# Antibody replacements against ribosomal silencing factor RsfS

The target, RsfS from Flavobacteriales: MNPITPPPTEALTQAIVEGLDSLKAHDIVSLDLRPLTHAIASTFVIASGTSRTQVEALARSVEATTTTTLNERPWGVHGLRGGEWVILDYSDVVVHIFHDESRAHYALEELWGDAPAQHHKAQENA

The starting Fv (heavy chain H:, light chain L:, each numbered sequentially): VH: EVQLVQSGAEVKKPGASVKVSCKASGYTFTYNNMHWVRQAPGQGLEWIGGINPDSGVTKYRRKFQGRVTMTADTSTSTVYMELSSLRSEDTAVYYCTRLLFENFVIFFDYWGQGTLVTVSS VL: DVQVTQSPSSLSASVGDRVTITCRSSQSIENPFALRLLSWYLHKPGKAPQLLIYGTSTRASGVPDRFSGSGSGTDFTLTISSLQPEDFATYYCLQIELTLSTFGQGTKVEIK

Computed backbone of the complex, before any changes:
């Protein structure tokens, strides 16, 4: 029996989306990587902010939301100081928060284009 | 400027534990993971593990699982690595190093000066 | 786990020689973030390791132009175009994934 059970990937993904949405991230997409061989994670969540300051704030909001609702914190946080592309690595779920210009440049969804995608609407009712 | 300053050399007996500190300065401590790497005499560099200093979440190489514990104290900007059940083959110089992400690339950009841990009977 | 093997394990060369060290990963990882995640480090006895090259080919700040890196897939190369006396060191490649890191076993460069 496992004394600590991690949350389901879906629950973690939803908490992440909530944290992104609460500070008005846009173009929030989750990619299901489970069908892909040798994937490094089960899920990518990708979102955009309009400024470096917003990108950093979004990352903090995601971490606060996952901590508050699920007691989950990321193993890896990369790119905070630059604000162009922040990665929150929860191992099973990896969050990518881009400044708008960087997202277009790296085209991450195209690299993983075979993965099933869900687009999340920013103004979903409470 | 970024600096990583480690605690001084330690001499330990087999079966004991050692706790090495790494004090960071010159950057926002919680923005970068801290990793530990060691080198035993006549051997190459060996990655031990790392810690997210903000969350306290850790990852360890399997061979150290159960013997290593990494912790962080944000109030002093210090990371600690404790290695228990010491053996003579744990004699090594232990380095802390900062993980940086830049331009799609992850790498270790700054290193502590190293801490010699000697395990002898 | 990914295994990383360097070649040669050691070499002897004269000042001014071109030196080539290779690094091979046990498998190519189908991970867009693993692309160009290979770095090279210099390590001298009694000193901390020093970053030379990151992202396969980008020199770190302050690293002389004689150091260059190249490669793709599973095969990577560090070249020192004209070996200098201060280049006596052991050189390590490092492959980093998001969660784990693996060093090559090292290449010791000795001057004749």
């Amino acid at each position: 029996m496992n004394p600590i059970t991690p949350p389901p990937t879906e629950a973690l993904t939803q908490a992440i989306v909530e944290g992104l949405d609460s500070l008005k991230a846009h173009d929030i997409v989750s990619l299901d990587l489970r069908p892909l061989t040798h994937a490094i994670a089960s899920t990518f969540v990708i979102a955009s902010g309009t400024s470096r300051t917003q990108v950093e704030a979004l990352a903090r909001s995601v971490e606060a939301t996952t901590t508050t609702t699920l007691n989950e914190r990321p193993w890896g946080v990369h790119g905070l100081r630059g604000g162009e592309w922040v990665i929150l690595d929860y191992s099973d779920v990896v969050v990518h928060i881009f400044h708008d210009e960087s997202r277009a440049h790296y085209a991450l969804e195209e690299l993983w284009g075979d993965a099933p995608a869900q687009h999340h609407k920013a103004q979903e009712n409470a | 400027e970024v600096q990583l300053v480690q605690s001084g050399a330690e001499v330990k007996k087999p079966g004991a534990s050692v706790k090495v500190s790494c004090k960071a300065s010159g950057y926002t401590f919680t923005y970068n993971n801290m990793h530990w790497v060691r080198q035993a005499p006549g051997q190459g560099l060996e990655w031990i593990g790392g810690i997210n200093p903000d969350s306290g979440v850790t990852k360890y190489r399997r061979k150290f699982q159960g013997r290593v514990t990494m912790t962080a104290d944000t109030s002093t900007s210090t990371v600690y690595m404790e290695l228990s059940s010491l053996r003579s083959e744990d004699t090594a110089v232990y380095y802390c190093t900062r993980l940086l992400f830049e331009n799609f690339v992850i790498f270790f950009d700054y290193w502590g000066q190293g801490t010699l841990v000697t395990v002898s009977s | 786990d990914v295994q990383v093997t360097q070649s040669p394990s050691s070499l002897s060369a004269s000042v001014g020689d071109r030196v080539t060290i290779t690094c091979r990963s046990s498998q190519s990882i189908e991970n867009p973030f693993a692309l160009r995640l290979l770095s090279w480090y210099l390590h001298k006895p009694g000193k901390a390791p020093q970053l030379l090259i990151y992202g396969t080919s980008t020199r770190a700040s302050g690293v002389p132009d004689r150091f260059s890196g190249s490669g793709s897939g599973t095969d990577f190369t560090l070249t020192i175009s004209s070996l200098q006396p201060e280049d006596f060191a052991t050189y390590y490649c490092l492959q980093i994934e998001l969660t784990l890191s693996t060093f090559g076993q090292g290449t010791k460069v000795e001057i004749k």

Every structure and binding effect here is computed, not measured.

## Step 1: H:Val57Ala

Should we expect H:Val57Ala to boost binding?

Result: No, expect a decline. In CDR-H2, H:Val57 rests against target Arg73, Pro74 and Trp75. The variant cannot be placed reliably, but alanine is probably too short to cover that patch. The starting design remains the running best.

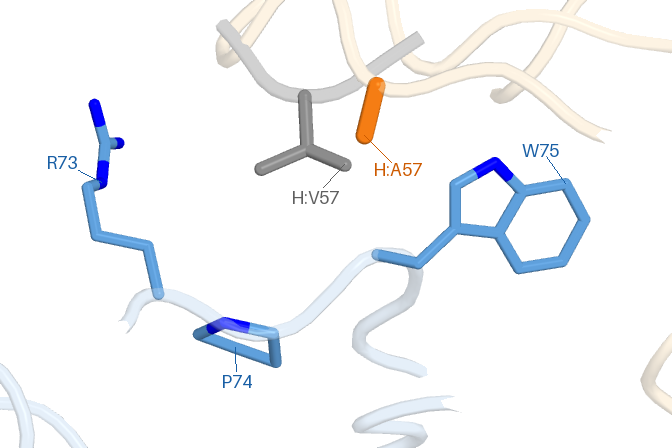
H:Val57Ala beside target Arg73, Pro74 and Trp75, with the old side chain gray, the new one orange and target residues blue. Each close-up shows one of several predicted models, with close polar atoms joined by dashes; the text follows the consensus of the predictions, so the two can differ.

## Step 2: H:Asp54Asn and L:Phe33Tyr

Does the variant with H:Asp54Asn and L:Phe33Tyr hold the target more tightly?

Result: Seemingly not; its predicted grip stays similar. H:Asn54 removes a negative charge near target Glu63. In CDR-L1, the ring trades target Phe44, His96 and Leu108 for Trp85 and Tyr106, while L:Pro32 loses target Trp112. Gains and losses may cancel, and neither replacement is kept.

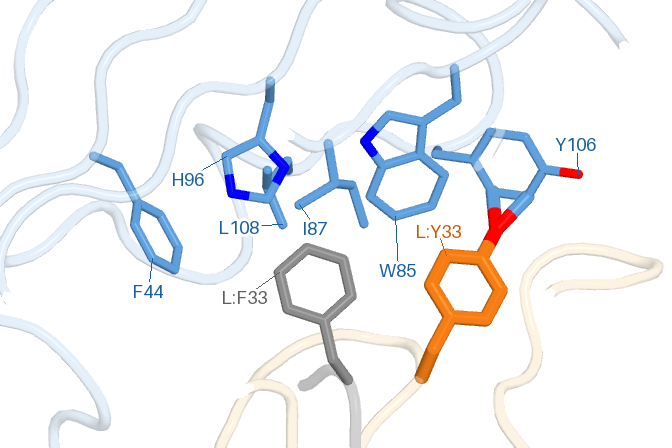
L:Phe33Tyr among target Phe44, Trp85, His96, Tyr106 and Leu108.

## Step 3: H:Tyr31Thr and H:Gly50Phe

Would H:Tyr31Thr with H:Gly50Phe disrupt binding?

Result: Yes, predicted binding is severely disrupted. H:Tyr31 in CDR-H1 lies against target Leu80 and Arg81, and H:Gly50 grazes target Trp75. With no trustworthy model of the variant, we can only suspect the lost ring, crowding by the new one, or both.

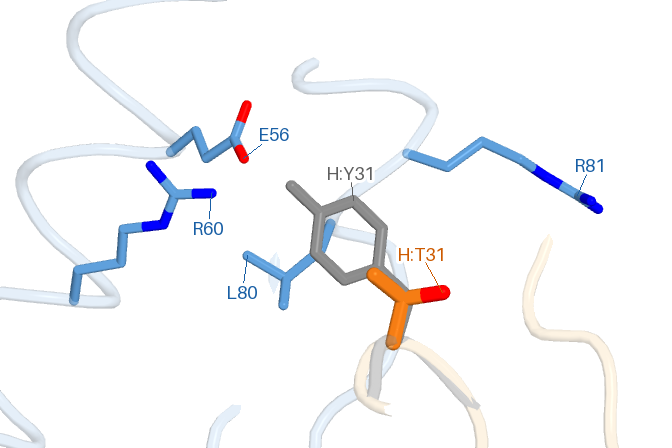
H:Tyr31Thr laid onto the earlier pose, near target Leu80 and Arg81.

## Step 4: H:Tyr31Gly and L:Thr99Leu

What do H:Tyr31Gly and L:Thr99Leu do to binding?

Result: They weaken predicted binding. Glycine removes the ring beside target Leu80 and Arg81, while leucine puts a nonpolar group where CDR-L3 skims target Trp75 and Asp89. Either could hurt, and the variant's placement is uncertain.

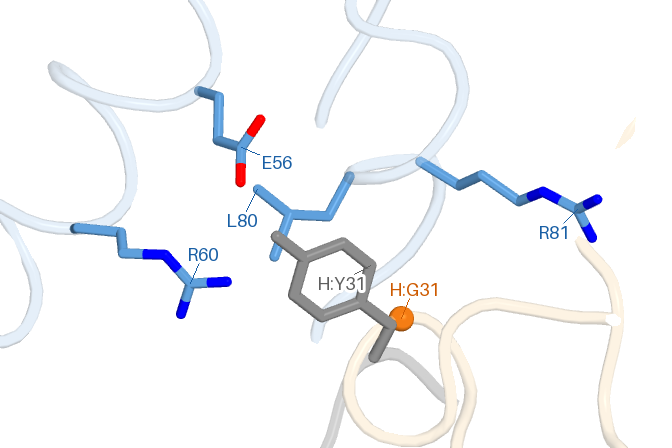
H:Tyr31Gly near target Glu56, Arg60, Leu80 and Arg81.

## Step 5: H:Phe104Gly and L:Phe33Leu

Should we expect H:Phe104Gly with L:Phe33Leu to boost binding?

Result: Yes, a large boost is predicted. In CDR-H3, H:Phe104 meets target Trp85 and Tyr106, whereas glycine only brushes Trp85. L:Leu33 gives up target Phe44, His96 and Leu108 without finding a stable partner. L:Pro32 loses target Trp112, and H:Phe101 gains target Gly79.

These contacts, mostly losses, do not explain the gain. Perhaps less bulk lets the loops settle, but neither replacement can take sole credit. Both enter the running best.

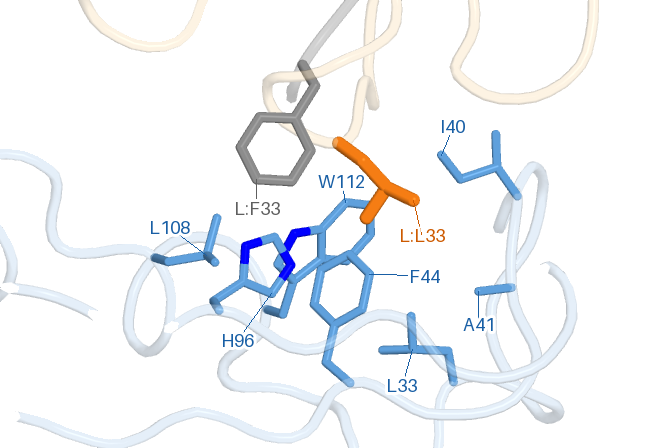
L:Phe33Leu among target Phe44, His96, Leu108 and Trp112.

## Step 6: H:Leu99Tyr

Does the H:Leu99Tyr variant hold on more tightly?

Result: Seemingly yes, by prediction. Leucine at this CDR-H3 position hardly reaches target His78, while tyrosine lies against it, plausibly because a longer, flat side chain suits the histidine ring. H:Asn103 also gains a hydrogen bond to target Glu84 and contact with Tyr106, and L:Leu35 meets target Trp85. The replacement is carried forward.

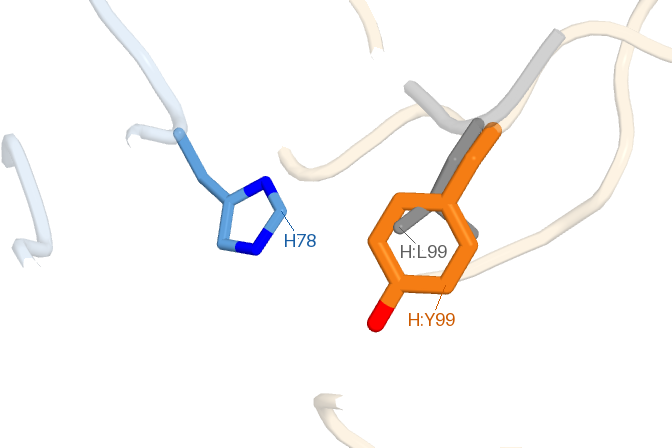
H:Leu99Tyr beside target His78.

## Step 7: H:Asn33Thr

Would H:Asn33Thr disrupt binding?

Result: Yes, modelled binding suffers. Both side chains in CDR-H1 only skim target Trp75, Gly76 and His78, so local contacts explain little. The cost may lie elsewhere: H:Asn103 loses its bond to target Glu84 and L:Leu98 leaves target Asp89, although L:Ser28 gains target His38.

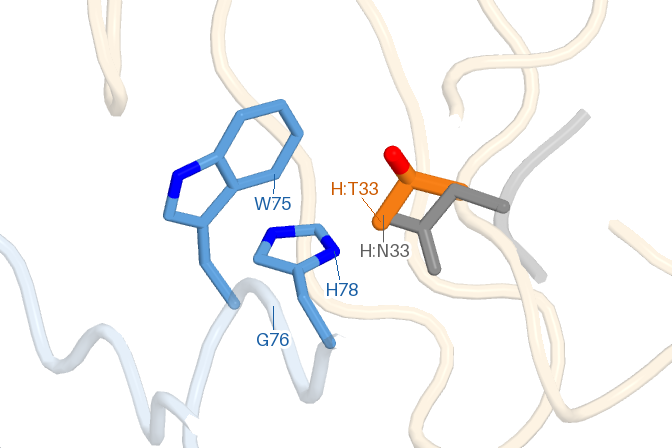
H:Asn33Thr near target Trp75, Gly76 and His78.

## Step 8: L:Leu98Pro

What does L:Leu98Pro do to binding?

Result: It greatly weakens predicted binding. This CDR-L3 leucine nestles among target Ile40, Ile87, Asp89 and Val94. Proline exchanges all that for a backbone hydrogen bond to target Trp75. Despite some new contacts elsewhere, vacating this largely hydrophobic patch appears costly.

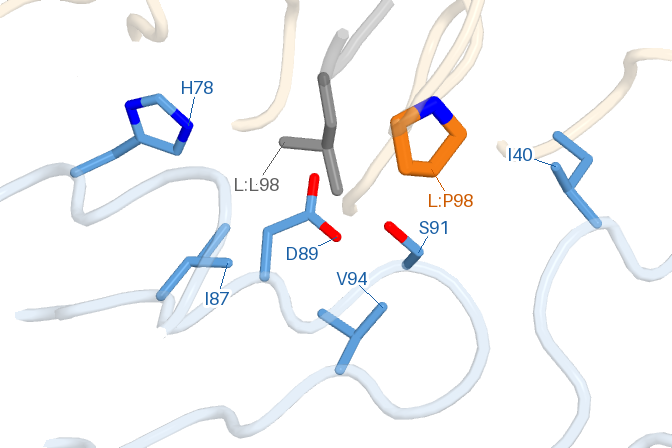
L:Leu98Pro among target Ile40, Ile87, Asp89 and Val94.

## Step 9: L:Asn31Ile

Should we expect L:Asn31Ile to boost binding?

Result: No, expect a steep decline. Either side chain in CDR-L1 contacts target Leu111, but the heavy chain loses hydrogen bonds to target Glu56 and Glu84 and contact with Tyr106. A nonpolar residue here may shift how the whole Fv sits.

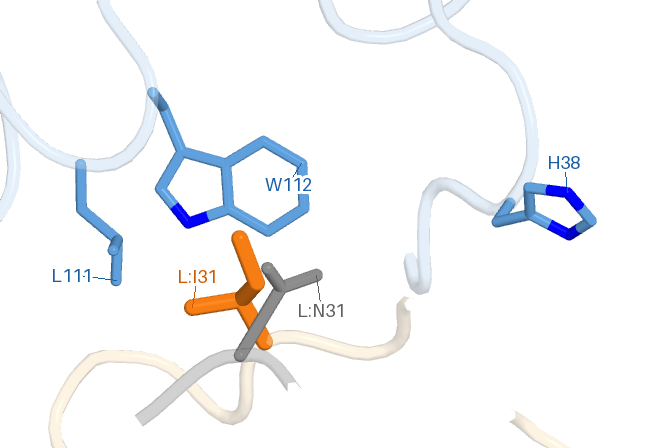
L:Asn31Ile near target His38, Leu111 and Trp112.

## Step 10: H:Tyr31Phe

Does the H:Tyr31Phe variant hold the target more tightly?

Result: Seemingly not; its computed grip stays similar. Phenylalanine forfeits the hydrogen bond to target Glu56 but still covers Leu80 and Arg81, suggesting that the ring matters more than the hydroxyl. The running best keeps tyrosine.

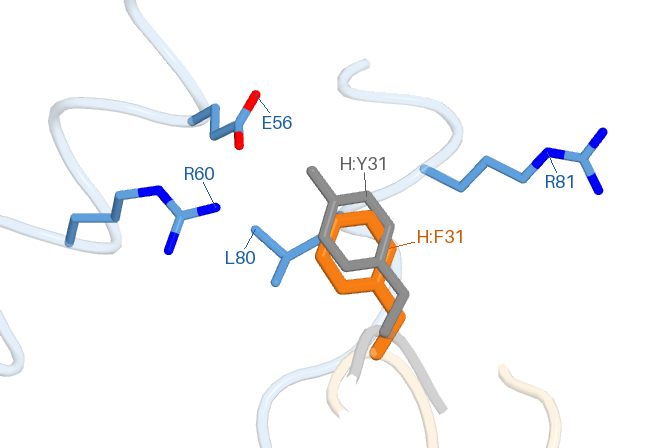
H:Tyr31Phe beside target Glu56, Leu80 and Arg81.

## Step 11: H:Asn52Pro

Would H:Asn52Pro disrupt binding?

Result: Yes, severe disruption is predicted. In CDR-H2, asparagine runs lightly along target Pro74 through Val77, whereas proline grazes only Trp75. H:Tyr31 and H:Asn103 also lose their hydrogen bonds to the target. Losing the small polar amide, or stiffening the backbone, may unseat the loop.

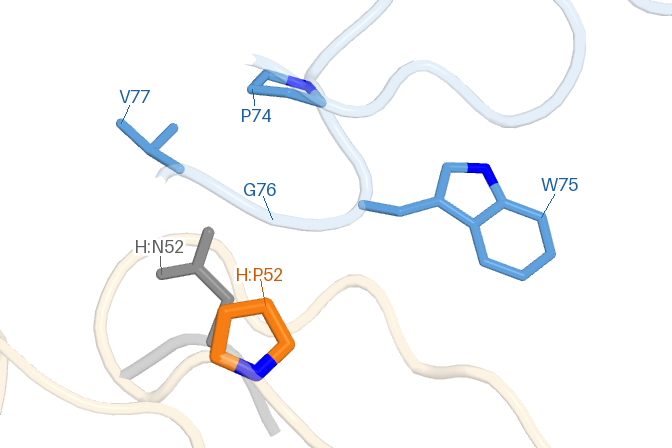
H:Asn52Pro alongside target Pro74, Trp75, Gly76 and Val77.

## Step 12: H:Tyr99Ser

What does H:Tyr99Ser do to binding?

Result: It sharply weakens modelled binding. Tyrosine leans on target His78, but serine finds no lasting contact. H:Ile106 now meets His78, apparently without making up for the ring, and the bonds to target Glu56 and Glu84 disappear. Tyrosine thus outranks both leucine and serine here.

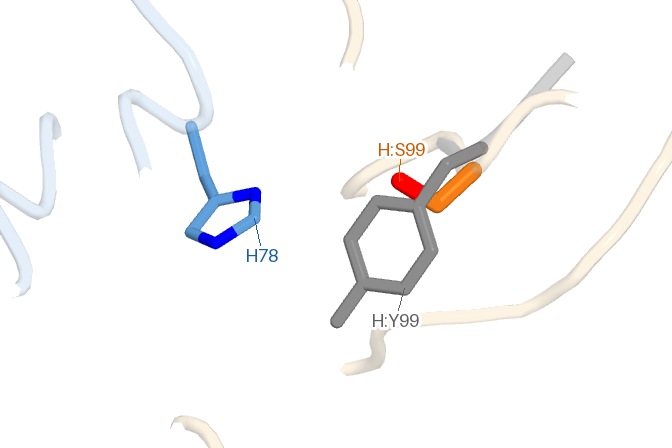
H:Tyr99Ser beside target His78.

## Step 13: H:Gly104Leu and L:Ala34Gly

Should we expect H:Gly104Leu with L:Ala34Gly to boost binding?

Result: No, expect a large decline. Leucine adds bulk where glycine brushes target Trp85, and L:Ala34 loses its methyl group beside target Trp112. The variant has no dependable structure, so crowding and lost contact both remain possible causes.

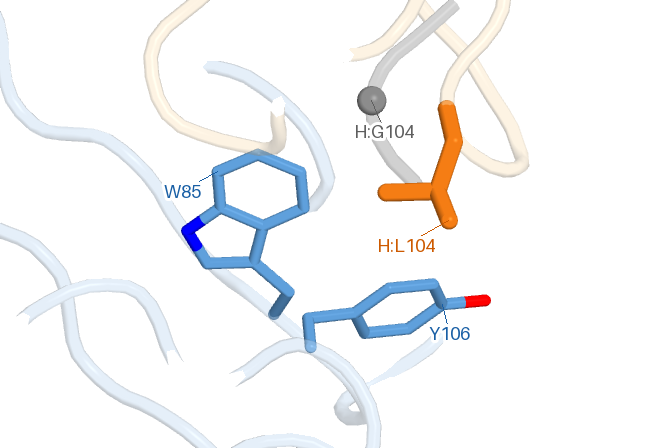
H:Gly104Leu near target Trp85 and Tyr106.

## Step 14: L:Asn31Met

Does the L:Asn31Met variant hold on more tightly?

Result: Seemingly not; its predicted grip loosens greatly. Methionine leaves target Leu111 and only skims Ile40 and Trp112. H:Asn103 loses target Glu84 and Tyr106, and L:Leu35 loses target Trp85. As with isoleucine, replacing the compact polar residue seems to disturb both chains.

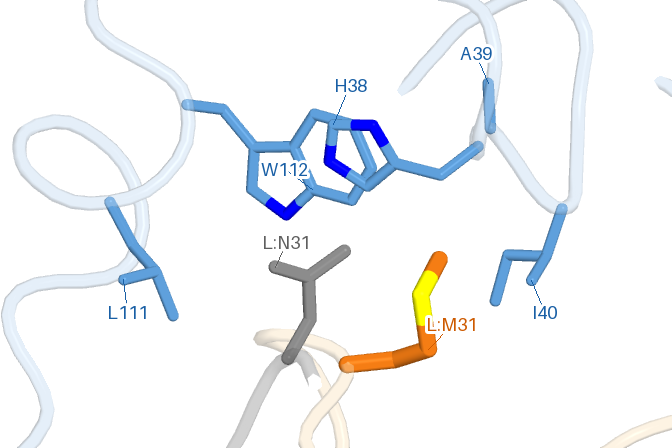
L:Asn31Met near target Ile40, Leu111 and Trp112.

## Step 15: H:Lys59Tyr

Would H:Lys59Tyr disrupt binding?

Result: No, it enhances predicted binding. Both side chains in CDR-H2 lie against target Trp75, but tyrosine probably offers the indole a broader, more rigid surface. L:Thr99 also closes in on that tryptophan. The replacement joins the running best.

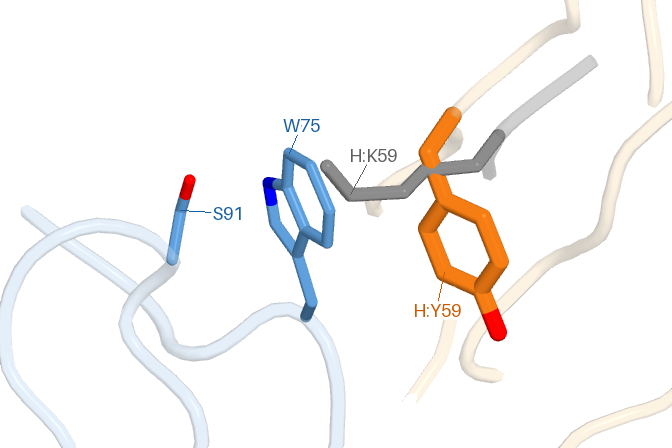
H:Lys59Tyr beside target Trp75 and Ser91.

## Step 16: H:Asn52Val

What does H:Asn52Val do to binding?

Result: It greatly weakens computed binding. In the running best, H:Asn52 hydrogen-bonds to the backbone of target Pro74 and rests against Trp75. The variant's placement is unreliable, but valine, like proline, lacks the amide that this site seems to need.

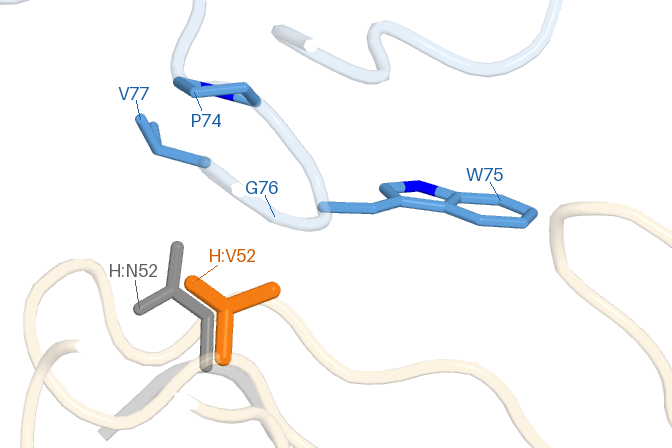
H:Asn52Val laid onto the earlier pose, alongside target Pro74 through Val77.

## What does RsfS want from a binder?

The overall best carries H:Lys59Tyr, H:Leu99Tyr, H:Phe104Gly and L:Phe33Leu, and is predicted to bind far better than the start.

Its sequence: VH: EVQLVQSGAEVKKPGASVKVSCKASGYTFTYNNMHWVRQAPGQGLEWIGGINPDSGVTYYRRKFQGRVTMTADTSTSTVYMELSSLRSEDTAVYYCTRYLFENGVIFFDYWGQGTLVTVSS VL: DVQVTQSPSSLSASVGDRVTITCRSSQSIENPLALRLLSWYLHKPGKAPQLLIYGTSTRASGVPDRFSGSGSGTDFTLTISSLQPEDFATYYCLQIELTLSTFGQGTKVEIK

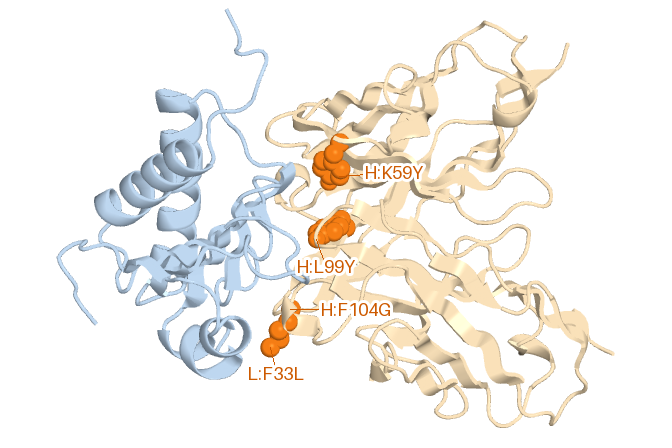
The final complex, with the target pale blue, the binder pale orange and side chains that differ from the start as orange spheres.

The predictions favor aromatic side chains at H:59 against target Trp75, at H:99 against target His78, and probably at H:31 against target Leu80. They favor valine at H:57 beside target Arg73 and Trp75, and leucine at L:98 among target Ile40, Ile87 and Val94. Asparagine is preferred at H:33 and H:52, along the target backbone around Trp75, and at L:31 beside target Leu111.

Bigger does not always fare better: glycine at H:104 with leucine at L:33 is favored over two phenylalanines, though the evidence covers only the pair. The predictions argue against shrinking H:57 or H:99, putting proline at L:98 or threonine at H:33, and making H:52 or L:31 nonpolar.